# Designing a minibinder against ThiS

A phenylalanine near the tail of the target sits at the centre of this binding site, with a binder strand and helix gathered around it. The target is the thiamine biosynthesis protein ThiS from Saganbacteria, and the binder is an 87-residue miniprotein.

Target sequence: MKIIVNGKEYQFEKELTVFTLLQYFNLNPYRIVVQINESEVVPKESFQKYKVKNGDRVEFVKFMAGG

Starting binder sequence: ELEIVEESDGDKPKLTAKDGDLTFSVYNFGSDSSKFIIDVKKNGKSKRIKVEVLTPVPKKSKKFRRLLRLILEQGADIIEELFEEDQ

Predicted structure:
Amino acid sequence: MKIIVNGKEYQFEKELTVFTLLQYFNLNPYRIVVQINESEVVPKESFQKYKVKNGDRVEFVKFMAGG
Amino acid sequence: ELEIVEESDGDKPKLTAKDGDLTFSVYNFGSDSSKFIIDVKKNGKSKRIKVEVLTPVPKKSKKFRRLLRLILEQGADIIEELFEEDQ
């Protein structure tokens, strides 16, 4: 399965959920907004059940206090 | 749909939006955005929230304004939680 994350191609041997993908990138799911293909936003309650499809473009937006 | 307005703060342009009792301001939008700061104001208090995107978008583009609207609308709960955190 091939997906695009941050404009970069990744290949995985198995089916992934959004939650598993967040773990791969070591991202805190409580502090992330996820957008698929510049249109669909995945609600956080769907992270564990949303299956990423071959060819999907996944965009993460990370929020942090301070600056 | 949240309204994003371009304003001037002296000689410095900024993008602003309001959502209920929250006011958002984003400065320094003349280059590609992979990181930017949202100034959040509520009830006379203000905090900075740092946002990092993994796919940079030019800040002068319509794509950046759509991204900012998405961030403020879909990330509102996250922003409010970070605003209320005791730091």

All structures and binding effects here are computed, so experiments might show something different.

At the start, the binder's strand around positions 48 to 52 forms backbone hydrogen bonds with target K62, M64 and G66. The following loop reaches target N6, E59 and F60. The helix covers target Q35, V41, V61 and the central F63, and offers acidic side chains to target R31.

Each variant is built on the running best and compared with it. Substitutions are always in the binder, and target residues are marked as such.

## Variant 1

Problem: What happens with L to F at position 70 and Q to M at position 87?

Solution: The pair is predicted to be harmless but no help, and is not kept. In the helix, F70 retains the leucine's contacts with target Q35 and V41 and also reaches target V33. At the binder's end, Q87 grazes target A65, whereas M87 finds no lasting partner.

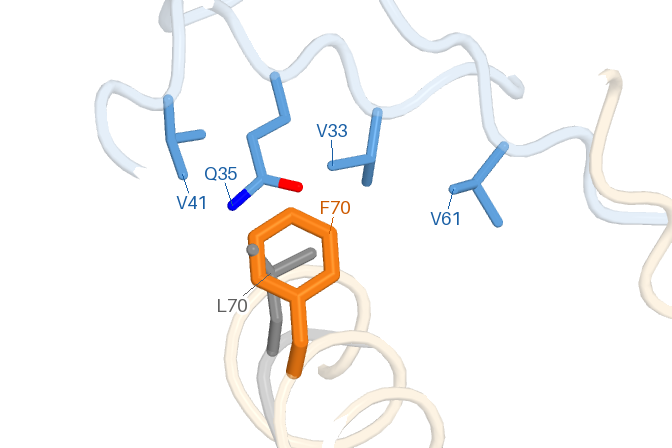
L to F at position 70 beside target V33, Q35, V41 and V61, with the old side chain gray, the new one orange and target residues blue. Only one of the repeated predictions is pictured each time, with dashes for its possible hydrogen bonds; the discussion ignores those that don't recur across predictions.

## Variant 2

Problem: How does the loop respond to V to G at position 53 and T to R at position 55?

Solution: The ranking hardly moves, so the running best stands. R55 trades the threonine's bonds to target N6 for salt bridges with target E38 and E59, and the G53 backbone bonds to target N6. Meanwhile L54 loses its hold on target F60, so gains and losses may cancel.

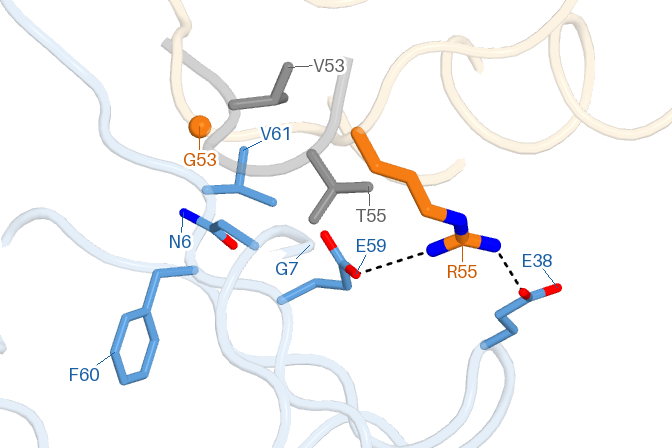
The substitutions at positions 53 and 55, with target N6, G7, E38, E59, F60 and V61.

## Variant 3

Problem: What follows from L to Q at position 54, T to S at position 55 and G to I at position 75?

Solution: This variant is predicted to bind worse and is dropped. No reliable binding arrangement emerges, so the cause is uncertain. Glutamine replaces a nonpolar contact with target F60, serine trims a side chain touching target N6 and E59, and isoleucine may crowd the helix near target V33 and F63.

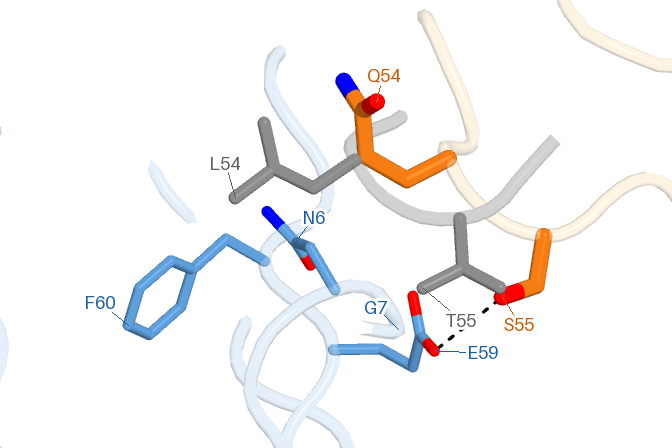
The substitutions at positions 54 and 55, with target N6, G7, E59 and F60.

## Variant 4

Problem: What is the effect of I to F at position 49 with E to A at position 81?

Solution: Predicted affinity falls, and neither is kept. Alanine cannot make E81's salt bridge to target R31, and phenylalanine adds bulk where I49 only skims target F63, M64 and G66. The binder's placement is too uncertain to tell which matters.

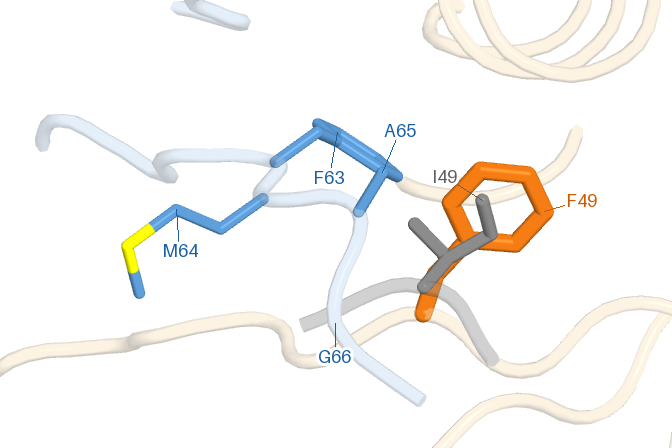
I to F at position 49, with target F63, M64, A65 and G66.

## Variant 5

Problem: What does I to V at position 78 do on its own?

Solution: It is predicted to be very harmful and is rejected. In the helix, I78 rests against target R31 and F63. Valine is just one carbon smaller, yet the complex can no longer be modelled with confidence, which suggests that this spot needs a close fit.

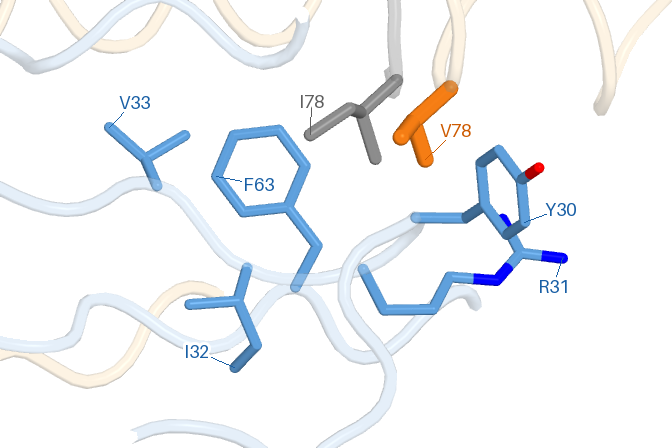
I to V at position 78, with target Y30, R31, I32, V33 and F63.

## Variant 6

Problem: How does E to D at position 52 fare with L to F at position 70?

Solution: The pair is expected to enhance affinity and becomes the running best. F70 again reaches target V33, and D52 keeps the backbone bond to target K62. In the loop, V53 and T55 gain hydrogen bonds to target N6, while L54 loses its backbone bond to target F60. Variant 1 carried F70 without benefit, which hints at a role for D52, though neither is tested alone.

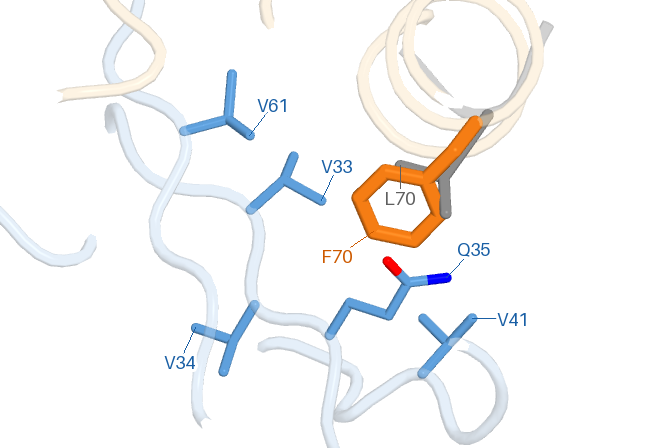
L to F at position 70, with target V33, V34, Q35, V41 and V61.

## Variant 7

Problem: What comes of K to V at position 50 and E to W at position 81?

Solution: The variant ranks lower and is set aside. V50 preserves the lysine's contacts with target M64, but W81 gives up the salt bridge to target R31 and gains nothing stable. L82 also loses target M64 and A65, and V53 loses target V61, suggesting a wider loosening.

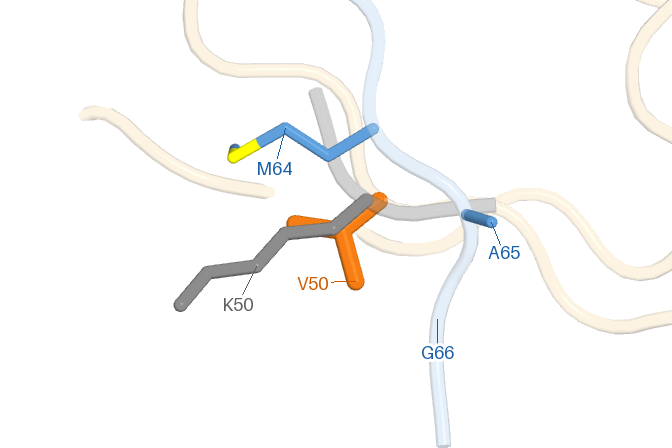
K to V at position 50, with target M64, A65 and G66.

## Variant 8

Problem: How does the strand take R to N at position 48 and V to W at position 51?

Solution: Predicted affinity falls sharply, and both are discarded. R48 bonds to target G66 through its backbone, which asparagine could in principle also do. V51 lies against target F63, where tryptophan may be too large, but there is no dependable model of the complex to confirm this.

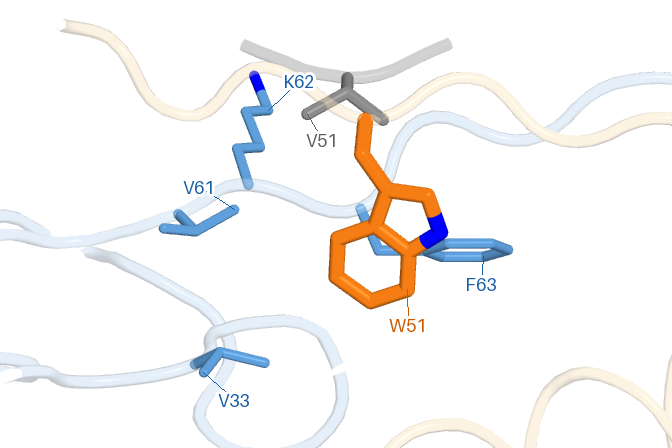
V to W at position 51, with target V33, V61, K62 and F63.

## Variant 9

Problem: What happens with D to S at position 52 and F to W at position 70?

Solution: The pair is predicted to bind worse, leaving the running best unchanged. W70 adds target V61 to the phenylalanine's contacts, and S52 keeps the backbone bond to target K62. However, V53 and T55 lose hydrogen bonds to target N6, which may outweigh the larger ring's reach.

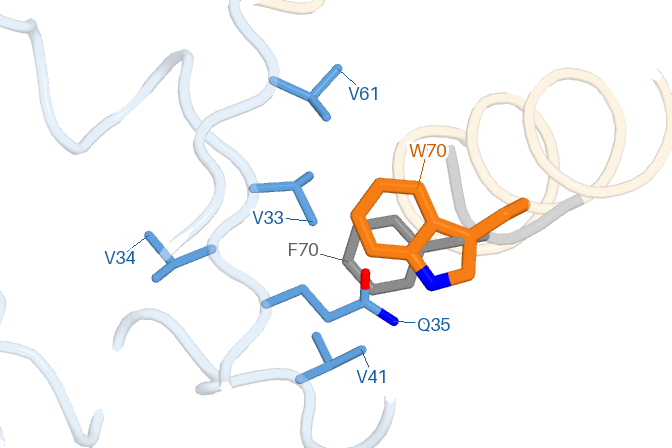
F to W at position 70, with target V33, V34, Q35, V41 and V61.

## Variant 10

Problem: How does the helix respond to F to Y at position 70 and E to K at position 85?

Solution: These are expected to reduce affinity and are not kept. Y70 still touches target Q35 but leaves target V33 and V41, perhaps because its hydroxyl suits that nonpolar patch poorly. K85 replaces a salt bridge with a positive charge beside the positive target R31. Either could account for the decline.

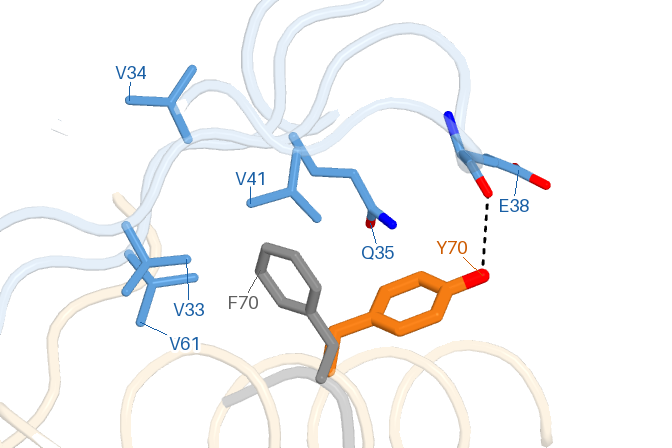
F to Y at position 70, with target V33, V34, Q35, E38, V41 and V61.

## Variant 11

Problem: What follows from V to S at position 53 and F to Q at position 70?

Solution: The combination is predicted to be harmful and is dropped. S53 loses the valine's contact with target V61 and its backbone bond to target N6. Q70 leaves both target V33 and V41 and merely brushes target Q35. Although Q74 picks up target V33, these polar replacements seem to cover the surface poorly.

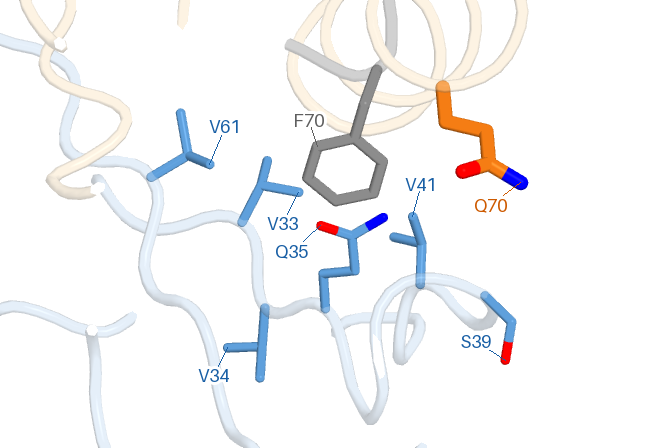
F to Q at position 70, with target V33, V34, Q35, S39, V41 and V61.

## Variant 12

Problem: What is the effect of D to E at position 52 with I to F at position 78?

Solution: The variant ranks far lower and is rejected, with no trustworthy bound structure. Glutamate is tolerated at position 52 in the starting design, so suspicion falls mainly on F78. Its ring may not fit where isoleucine nestles among target R31, I32 and F63.

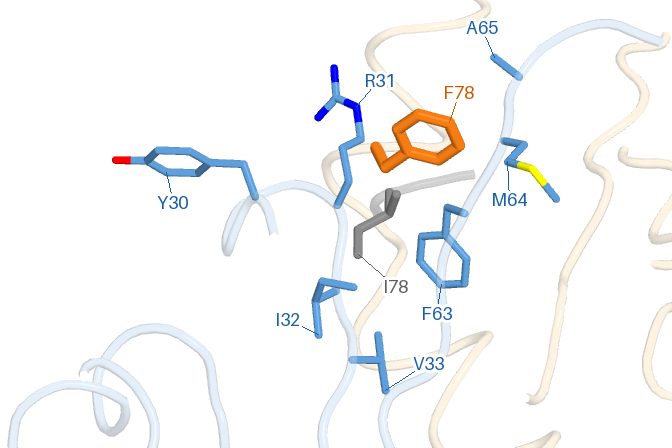
I to F at position 78, with target Y30, R31, I32, V33, F63, M64 and A65.

## Variant 13

Problem: What comes of D to Q at position 52 and I to L at position 71?

Solution: Predicted affinity falls, so neither is carried forward. Q52 still bonds to the backbone of target K62, and L71 still meets target V61 and F63. The visible loss is in the loop, where V53 and T55 give up hydrogen bonds to target N6, as they do in variant 9.

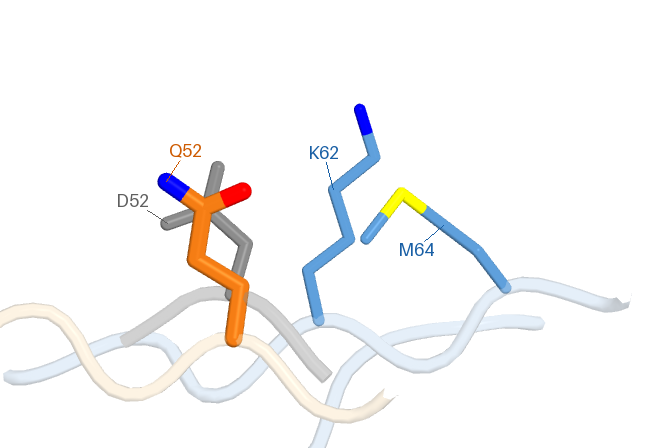
D to Q at position 52, with target K62 and M64.

## Variant 14

Problem: What does T to R at position 55 do on its own?

Solution: It is predicted to be helpful and joins the running best. The threonine's hydrogen bond to the backbone of target N6 gives way to an arginine that lies along that residue and forms a salt bridge with target E59. Charge pairing probably explains the gain. In variant 2, the accompanying glycine or the different background may mask it.

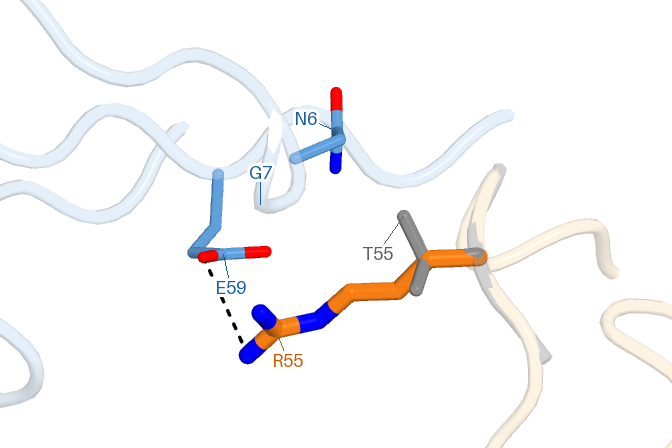
T to R at position 55, with target N6, G7 and E59.

## Variant 15

Problem: What happens with I to V at position 49, L to M at position 54 and E to D at position 81?

Solution: This variant is predicted to bind better, and all three are kept. V49 sits as lightly on the target as isoleucine does. The flexible M54 stays against target N6 and exchanges target F60 for target L27. The shorter D81 loses the salt bridge to target R31, so that bridge appears dispensable here. No single substitution can be credited.

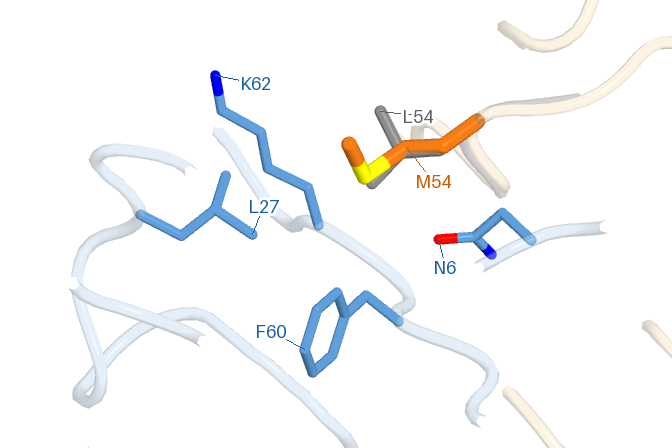
L to M at position 54, with target N6, L27, F60 and K62.

## Variant 16

Problem: How does D to Y at position 52 fare alone?

Solution: It is expected to reduce affinity and is discarded. Tyrosine keeps the backbone bond and adds side-chain contact with target K62 and M64. Yet K50 loses its side-chain contact with target M64, V53 its bond to target N6, and M54 its contact with target L27. Aspartate may hold the strand and loop in a more suitable shape.

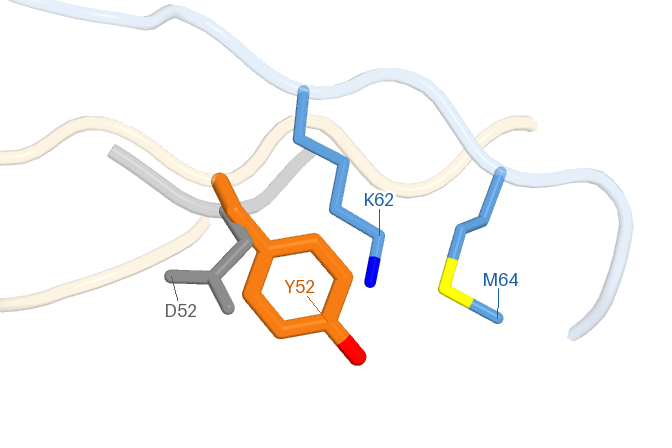
D to Y at position 52, with target K62 and M64.

## Variant 17

Problem: What is the effect of K to R at position 50?

Solution: Predicted affinity is essentially unchanged, and lysine stays. Arginine keeps the contacts with target M64 and extends to target G66, hydrogen bonding to its backbone. The extra bond brings no evident benefit, perhaps because the flexible target tail is costly to hold still.

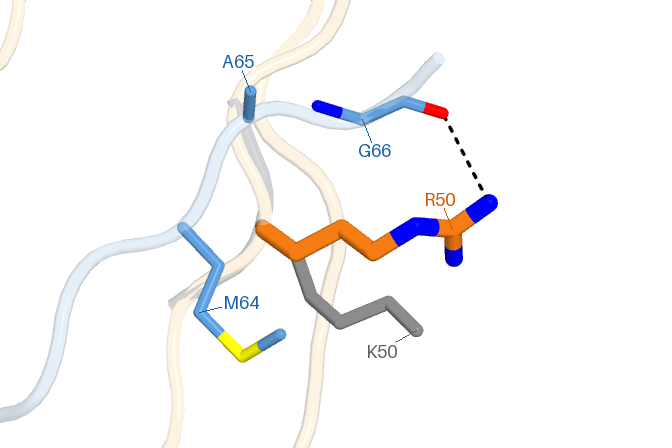
K to R at position 50, with target M64, A65 and G66.

## Variant 18

Problem: What follows from K to E at position 50 and V to A at position 53?

Solution: The pair ranks lower and is not kept. E50 retains the contacts with target M64 despite its reversed charge. A53 loses the hold on target V61 and the backbone bond to target N6, much like serine in variant 11. That is the clearer loss, though the charge may contribute.

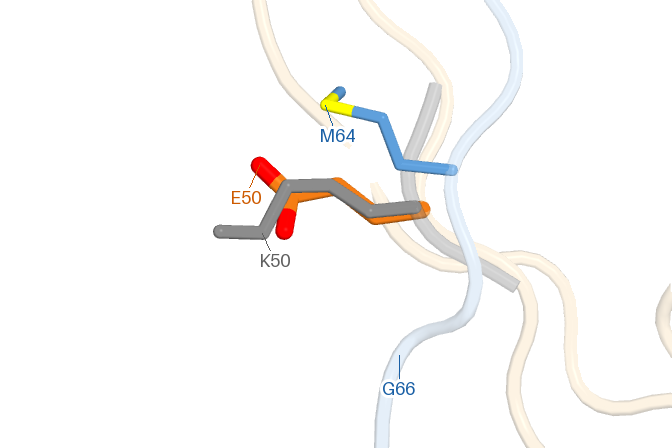
K to E at position 50, with target M64 and G66.

## Variant 19

Problem: What comes of K to A at position 47 and Q to N at position 74?

Solution: Predicted affinity rises, and the pair enters the running best. Neither residue at strand position 47 engages the target consistently. In the helix, the shorter N74 keeps target V41 but releases target V33. The contacts do not explain the improvement.

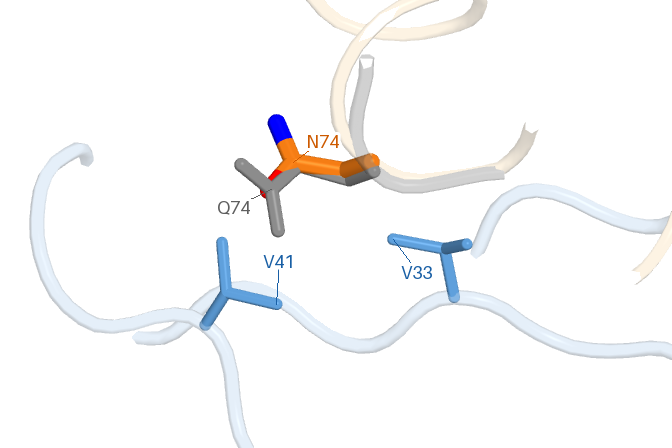
Q to N at position 74, with target V33 and V41.

## What this target wants

Variant 19 is the overall best. It ranks far higher than the start, and its interface is predicted with confidence. It carries A47, V49, D52, M54, R55, F70, N74 and D81.

Final binder sequence: ELEIVEESDGDKPKLTAKDGDLTFSVYNFGSDSSKFIIDVKKNGKSARVKVDVMRPVPKKSKKFRRLLRFILENGADIIEDLFEEDQ

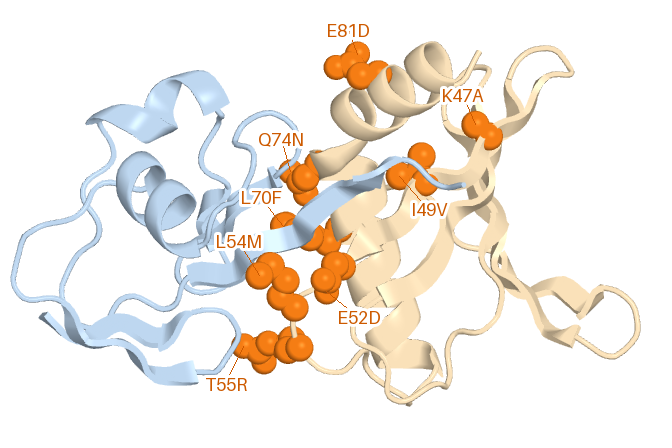
The final complex, with the target pale blue, the binder pale orange and side chains that differ from the start shown as orange spheres.

The predictions favor a nonpolar cluster around target F63, supplied by V51, I71, I78, I79 and L82. Isoleucine is preferred at position 78, where valine alone is predicted to be very harmful. Phenylalanine at position 70 covers target V33 and V41, and variants carrying tyrosine, tryptophan or glutamine there rank lower, though each has a second substitution.

Along the strand, the models favor backbone pairing from positions 48, 50 and 52 to target G66, M64 and K62. Lysine or arginine serves at position 50. Aspartate is preferred at position 52, apparently because it helps the loop meet target N6. That loop does best with valine at position 53 against target V61, methionine at position 54 near target L27, and arginine at position 55 opposite target E59. An acidic residue at position 85 complements target R31.

The predictions argue against resizing position 78 and, less directly, against large rings at position 51, small residues at position 53 and positive charge facing target R31. Extra contacts from a larger side chain are not expected to help when they cost the loop its hold on target N6.